# A minibinder against an actinomycete NAD(P)H azoreductase

A leucine on one of the target's helices stood out at this site, with side chains from both binder helices gathered around it. The target was an NAD(P)H azoreductase from Actinomycetes, possibly a single domain of it, and the binder had 67 residues.

Target sequence: MTRAAPRDCRAPRPSPARTATGTTSSAFTPGLVGDDGVIRGPAGQGRAAVVAQDDIADAATAVLTHAPEHAGATYDLTGPQSLTFDEIAAVLTTATGRTITYRPETDEEAYRSRASYGAPDWQLDAWVSTYTAVAAGELDGADDAVPRLTGRPATPLADVVR

Starting binder: QKRRIRISFGFHEPVSPNPDDQKKQLKQITAQFYEQFPAFAPPGESPEEYVEDFAEAIWKKLEKANN

Structure prediction before any mutation:
């Protein structure tokens, strides 16, 4: 499945400051929900305007195919709904037919619950800090950049997981 | 300080629709994703693989658009 262009598009090796969960910065991935149906993290009642990965890809594509119009611009890419993790779990429950819940953690609990993965400290920090950013309101608020760039509504979480 | 998925196009010159220039620009956007994205990989997998799959998805869309 190799084309020369994709390999040439690879970024420099990862920055230690990067953090991720599949739910808080992109569309839901299968690995986010534990085998017990529980999403865990220190997000409290914070909200995140979760965004589908394909919406991010479409937005980037639109910019790159019309690039002169976007020189010097900065876009915040979000989905259409700012949701708590309790609300995210409810959407996922409806979409999958399985009981999915959110368990708030303290920071210490979050590091402990992830310790068995054997990840380096920077990756544990990356995983945990995404949730604490949600708790701090740093991901709250929907922005309309995706529909402006793509000419279509951003994809709600319910439609991504169907 | 907001933590958002942010794409910045602070290039000094316009980006051309030329595929070689698009490839360079995608590489720069991919680096921005990597710097801003939490690691997407499930525990035990490489964050690099997620970023590379994402870049490949964009490249496929660009190839289609340049058709």
């Amino acid at each position: 499945m190799t084309r020369a262009a994709p390999r040439d598009c690879r970024a420099p090796r990862p920055s230690p400051a990067r953090t991720a969960t599949g739910t808080t910065s992109s569309a839901f991935t299968p690995g986010l929900v534990g085998d017990d149906g529980v999403i865990r993290g220190p997000a409290g009642q914070g909200r995140a305007a979760v965004v589908a990965q394909d919406d991010i890809a479409d937005a980037a594509t639109a910019v790159l195919t019309h690039a002169p119009e976007h020189a010097g611009a900065t876009y915040d890419l979000t989905g259409p709904q700012s949701l708590t993790f309790d609300e995210i779990a409810a959407v996922l429950t409806t979409a999958t037919g399985r009981t999915i819940t959110y368990r708030p953690e303290t920071d210490e609990e979050a590091y402990r619950s992830r310790a068995s993965y054997g990840a380096p400290d920077w990756q544990l920090d990356a995983w945990v800090s995404t949730y604490t950013a949600v708790a701090a309101g740093e991901l709250d608020g929907a922005d309309d950049a995706v529909p402006r760039l793509t000419g279509r509504p951003a994809t709600p979480l319910a439609d991504v997981v169907r | 300080q907001k933590r958002r998925i942010r794409i910045s196009f602070g290039f000094h010159e316009p980006v051309s629709p030329n595929p070689d220039d698009q490839k360079k620009q995608l590489k720069q956007i991919t680096a921005q994703f990597y710097e801003q994205f939490p690691a997407f990989a499930p525990p035990g997998e490489s964050p690099e693989e997620y970023v590379e799959d994402f870049a490949e998805a964009i490249w496929k869309k660009l190839e289609k658009a340049n058709n």

The leucine was L64. Beside its helix, the binder's first strand paired with target residues 72–77, while the basic N-terminus lay against the acidic loop bearing target E138 and D140. All structures were computed, as was every judgment of whether binding rose, fell or held. Each design was made from the running best and compared with it.

## The strand and the helices

I7V/Q36N came out behind in the prediction. Binder V7 kept the backbone hydrogen bond to target Y75 and the contact with L77, but no longer reached A60, and the pose shifted. Position 36 had no steady contact either way, so the shorter strand residue was the likelier cause.

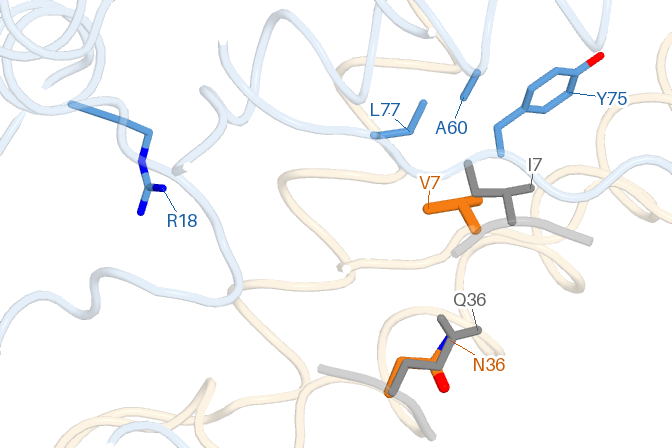
I7V/Q36N near target A60, Y75 and L77, with old side chains in gray, new ones in orange and target residues in blue. Here and below, any dashes link polar atoms that lie close in one sampled model; only those that persist from model to model count as bonds in the text.

E35H/L62Q was predicted to be severely damaging, and the binder could no longer be placed with confidence. Binder L62 had rested on target T61 and L64, whereas E35 had made no lasting contact. A polar amide may have suited that greasy patch poorly, though the two mutations were not separated.

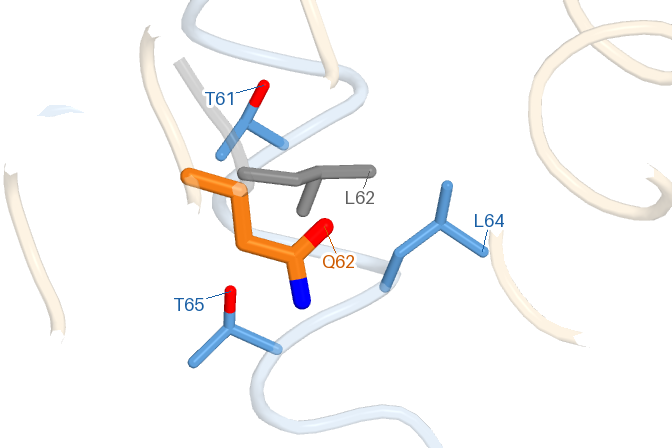
L62Q beside target T61, L64 and T65.

P38L was predicted to be tolerated, with no real gain. Unlike the proline in the binder's first helix, leucine reached target W122 in a shifted pose, but the running best kept proline.

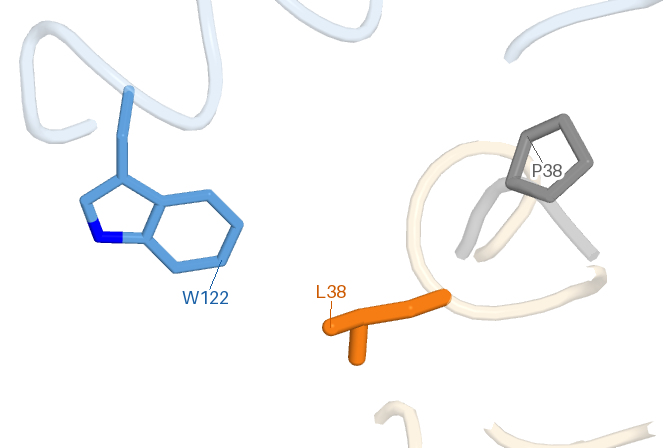
P38L and target W122, with the old binder laid onto the new pose.

Predicted affinity decreased with E48D/E63R. Neither position in the binder's second helix steadily touched the target, before or after. The binder moved, gaining a salt bridge from R3 to target E138 but losing helical packing against L64, A57 and A60. The contacts did not reveal why it moved.

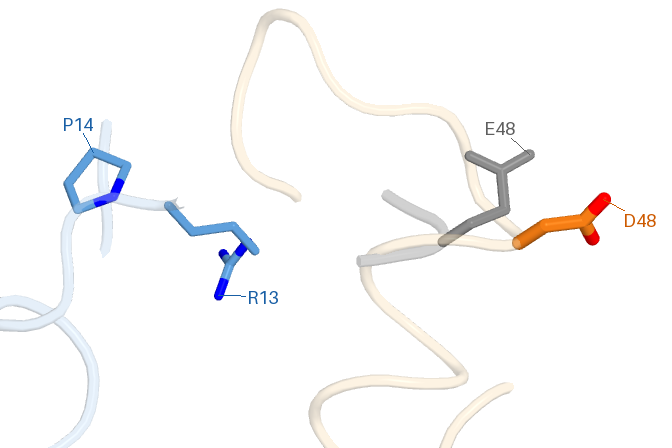
E48D with target R13 and P14.

P38I came out ahead in the prediction and became the running best. Isoleucine lay against target W122, and in the adjusted pose binder F9 picked up target A67. Leucine had also reached W122, so that contact alone could not explain the gain; the β-branched shape may have seated the binder differently.

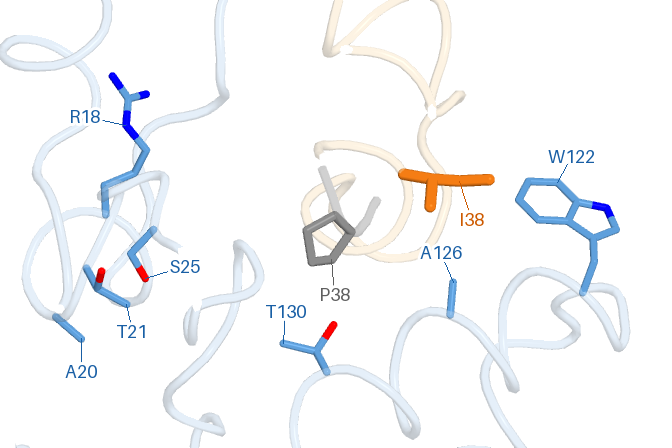
P38I among target residues including W122, A126 and T130.

L62Y was predicted to bind worse. Tyrosine kept target L64 but traded T61 for T65, and the binder's strand lost backbone hydrogen bonds to target Y75 and A73. The larger ring apparently displaced the binder enough to disturb the pairing.

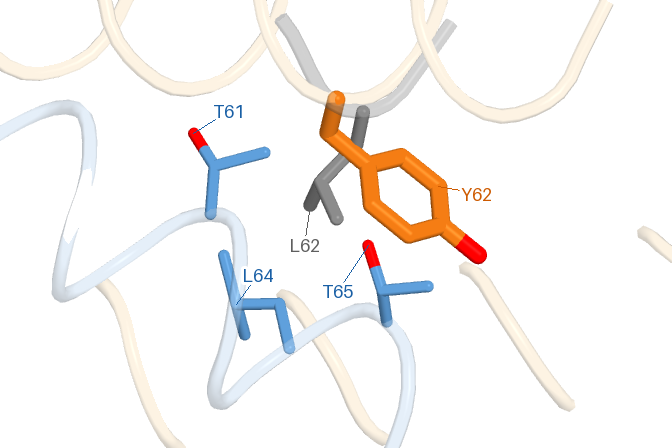
L62Y against target T61, L64 and T65.

## The flanking loops and the N-terminus

Predicted affinity increased with P17D/A39I/Y50Q, and all three were carried forward. Binder D17 contacted target H66 and hydrogen-bonded to the A67 backbone, where proline had made no steady contact. I39 gave up alanine's packing and backbone bond with target W127 and only grazed G22, Q123 and T130. Q50 dropped tyrosine's hydrogen bond to target Q53, and I38 left W122. The aspartate offered the clearest new interaction, but its share could not be isolated.

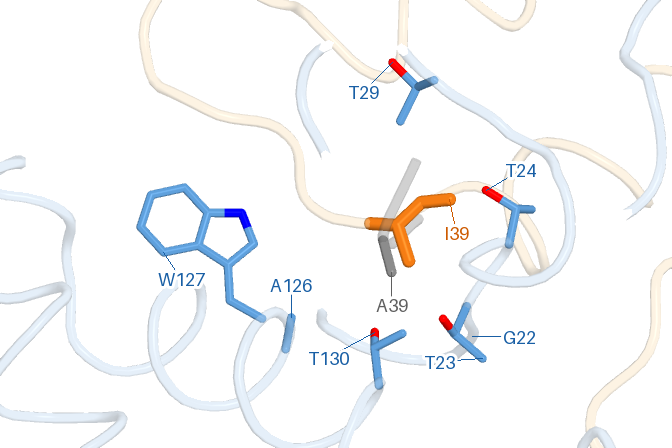
A39I with nearby target residues including G22, W127 and T130.

R4K fell far behind in the prediction. Binder R4 had lain across target D76 and T78 and hydrogen-bonded to the backbone of D140 and G141; lysine merely brushed T23. Neighboring bonds to target E138 and T74 went as the pose changed. Since the charge was conserved, arginine's broad, flat hydrogen-bonding group was probably what mattered.

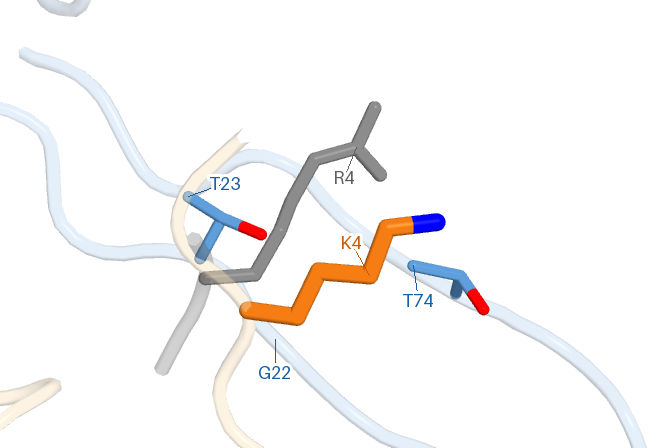
R4K with target G22, T23 and T74, the old binder laid onto the new pose.

K2L was also predicted to bind much worse. Binder K2 had touched target E138 and bonded to the D140 backbone, while leucine found no steady partner. Binder R3 lost interactions with target S129, A133 and L139 too. A hydrocarbon side chain seemed ill suited to holding the N-terminus on this acidic loop.

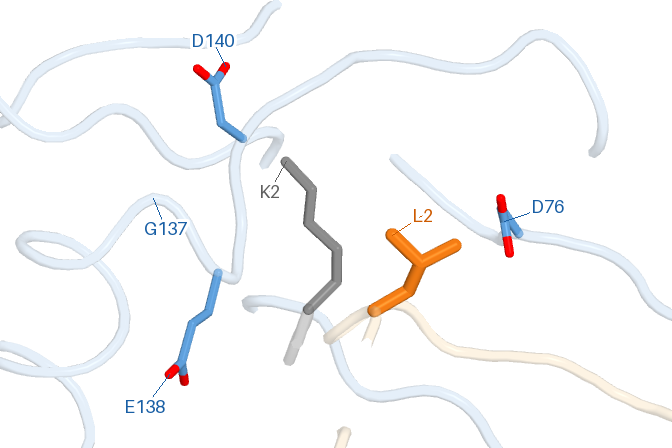
K2L near target D76, E138 and D140.

P42E was predicted to be advantageous and joined the running best. Proline in this binder loop had touched only target G31. Glutamate kept that contact, extended to L32 and Y131, and hydrogen-bonded to Y131, while binder I39 gained a backbone bond to target T130. A longer side chain with an acceptor at its tip plausibly suited the tyrosine hydroxyl.

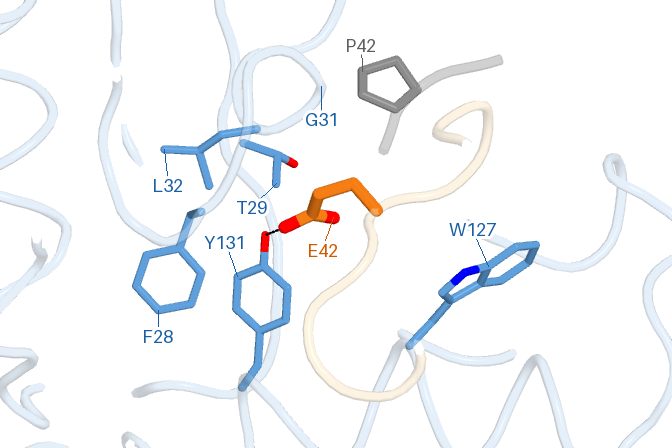
P42E with target G31, L32 and Y131, the old binder laid onto the new pose.

With R3L, predicted affinity decreased. Binder R3 had hydrogen-bonded to target S129, lain against A133 and L139, and held E138 through both backbone and salt bridge. Leucine went instead to target V50, L157 and V160, and binder R4 left D76, T78 and D140. The new hydrophobic contacts apparently did not repay the lost polar network.

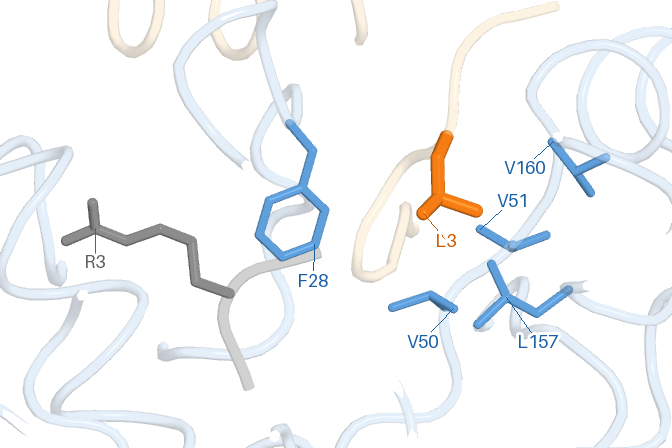
R3L near target V50, L157 and V160, the old binder laid onto the new pose.

## The strand pairing and the adjoining helical face

R3L/F9I/S46E scored far below the running best in the prediction. Binder L3 again moved to target V50 and L157. F9 had nestled among target V63, L64, A67 and H70, pairing with G72 and A73; I9 paired with Y75 and touched L77, so the strand had slipped register. Position 46 stayed clear of the target. The loss exceeded that from R3L alone, which cast suspicion on F9I without proving it responsible.

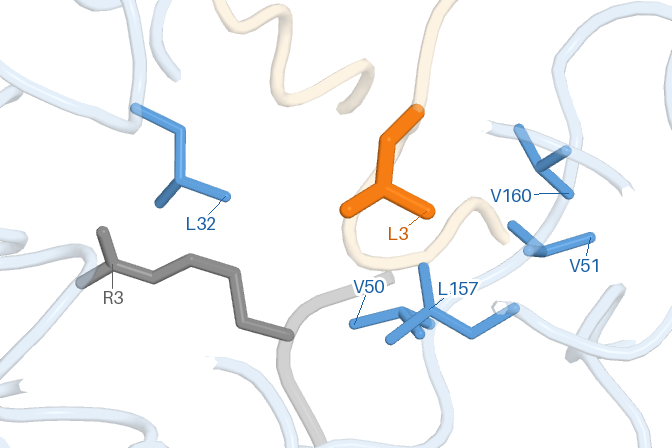
R3L near target V50 and L157, the old binder laid onto the new pose.

I5F was predicted to be damaging. Phenylalanine retained the backbone bond to target L77 and the contact with I56, but lost isoleucine's packing on L77. Binder F11 also came away from target G72 and A73. The ring probably fitted here less well than a compact aliphatic group.

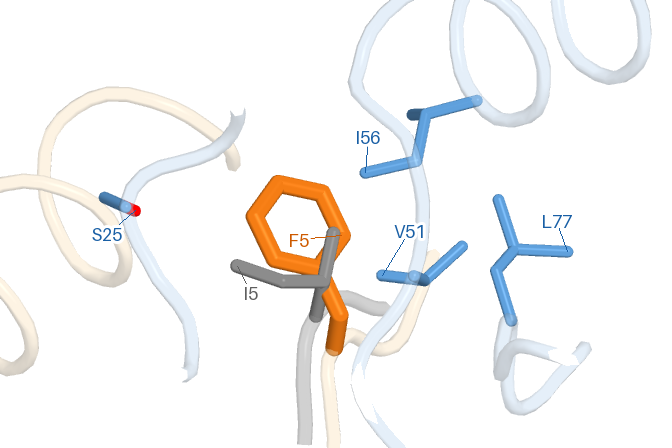
I5F beside target I56 and L77.

A41L/F54L scored above the running best in the prediction and replaced it. Binder position 41 remained marginal, skimming target W127 and now T130. L54 stayed on target I56 and exchanged Q53 for A57. Leucine may have fitted the helical face more snugly, but either mutation could have supplied the gain.

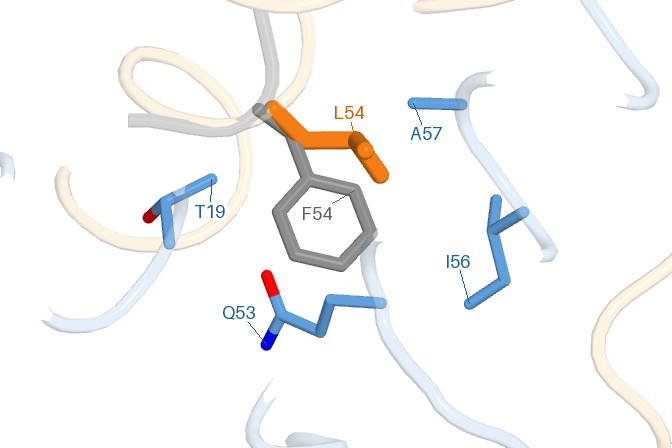
F54L with target Q53, I56 and A57.

I7M/S8R/F40Q was predicted to bind worse. Binder R8, replacing a serine with little contact, formed a salt bridge to target D76. However, M7 paired with target L77 instead of Y75 and left A60, while Q40 lost phenylalanine's packing on S26 and L139. With the register shifted, binder R3 released target E138, and the new bridge apparently could not compensate.

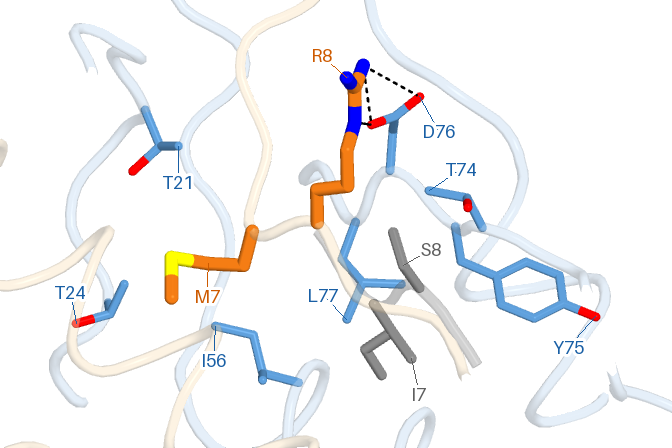
I7M and S8R along target T74, Y75, D76 and L77, the old binder laid onto the new pose.

Predicted affinity dropped steeply with R4K/S8R/F40Q. This time binder K4 kept target D76 and D140, but lost T78 and G141. R8 hydrogen-bonded to target T74, Q40 again abandoned S26 and L139, and binder I7 and F9 lost some packing. The result agreed with R4K alone, although the other mutations may have contributed.

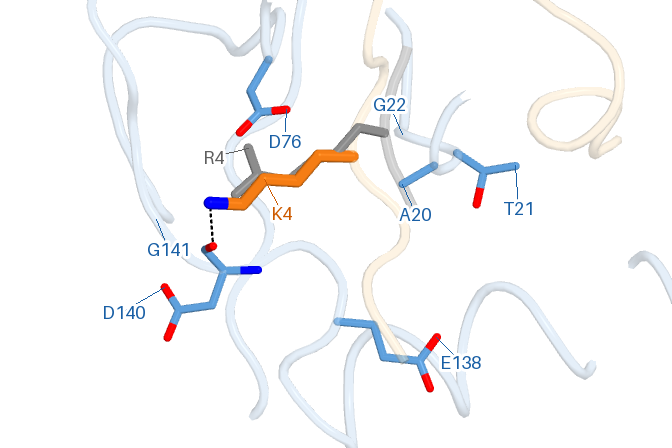
R4K near target D76, D140 and G141.

A57K left predicted binding essentially unchanged and was not kept. The binder's new lysine, unlike the alanine, packed against the target's own A57 and formed a salt bridge to D54. Binder K61 lost its bridge to that same aspartate, so one lysine seemed simply to replace the other.

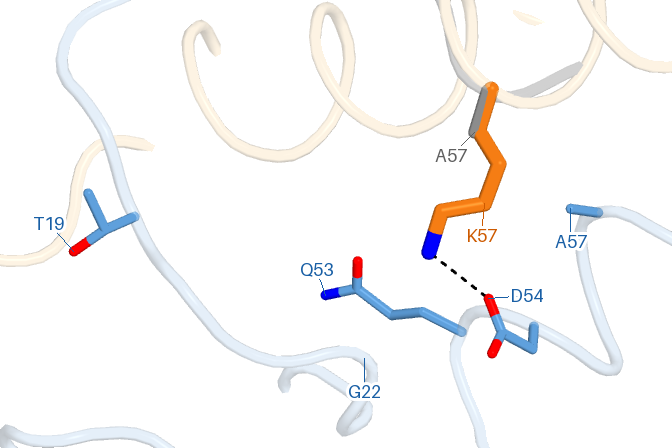
Binder A57K opposite target D54 and A57.

K2L/F9I came out behind in the prediction. Binder L2 left the target's D140 backbone for V50 and L157, and R3 lost E138. I9 stayed in register here, keeping target V63, A67, H70 and G72 but losing L64 and A73. K2L had already fared badly alone, so the cost of the smaller residue at position 9 remained uncertain.

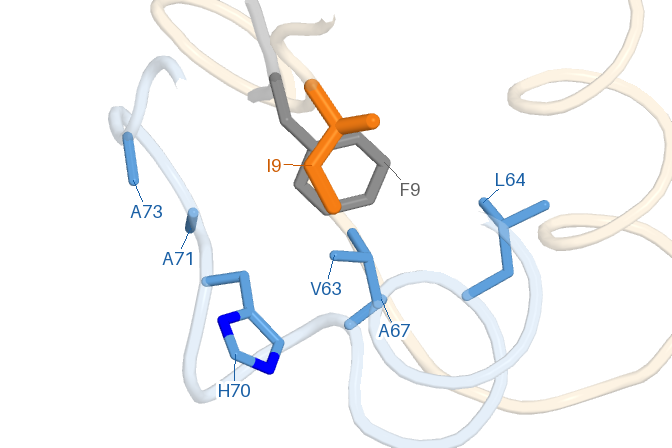
F9I among target V63, L64, A67 and H70.

## What this target favors

The best design carried P17D/P38I/A39I/A41L/P42E/Y50Q/F54L. It was predicted to bind far better than the start, with a confidently modelled interface.

Final binder: QKRRIRISFGFHEPVSDNPDDQKKQLKQITAQFYEQFIIFLEPGESPEEQVEDLAEAIWKKLEKANN

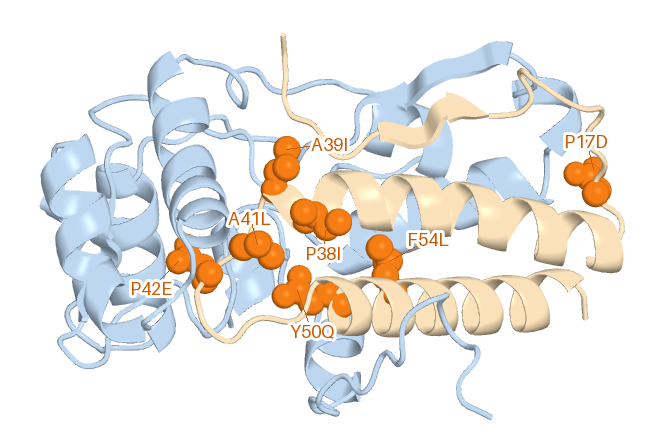
The final complex, with the target pale blue, the binder pale orange and side chains that differ from the start as orange spheres.

The predictions favored a basic N-terminus on the target's 138–141 loop, with binder K2, R3 and R4. Leucine at position 2 or 3 was unfavorable, as was even lysine at 4. They also favored a strand held in register by hydrophobic side chains: binder I5 on target I56 and L77, I7 on A60 and L77, and F9 against V63, L64, A67 and H70. Phenylalanine at 5 was disfavored; the evidence for I7 and F9 came only from combined mutations.

On the target's helix, the preferred designs placed binder L62 on L64, L54 on I56 and A57, and K61 beside D54 and D58. At the periphery, the predictions supported glutamate at binder position 42 for target Y131, isoleucine at 38 and, less certainly, aspartate at 17. They argued against tyrosine and probably glutamine at 62, against a second lysine competing for target D54 as a route to improvement, and against new contacts bought at the expense of the strand pairing or the N-terminal anchor.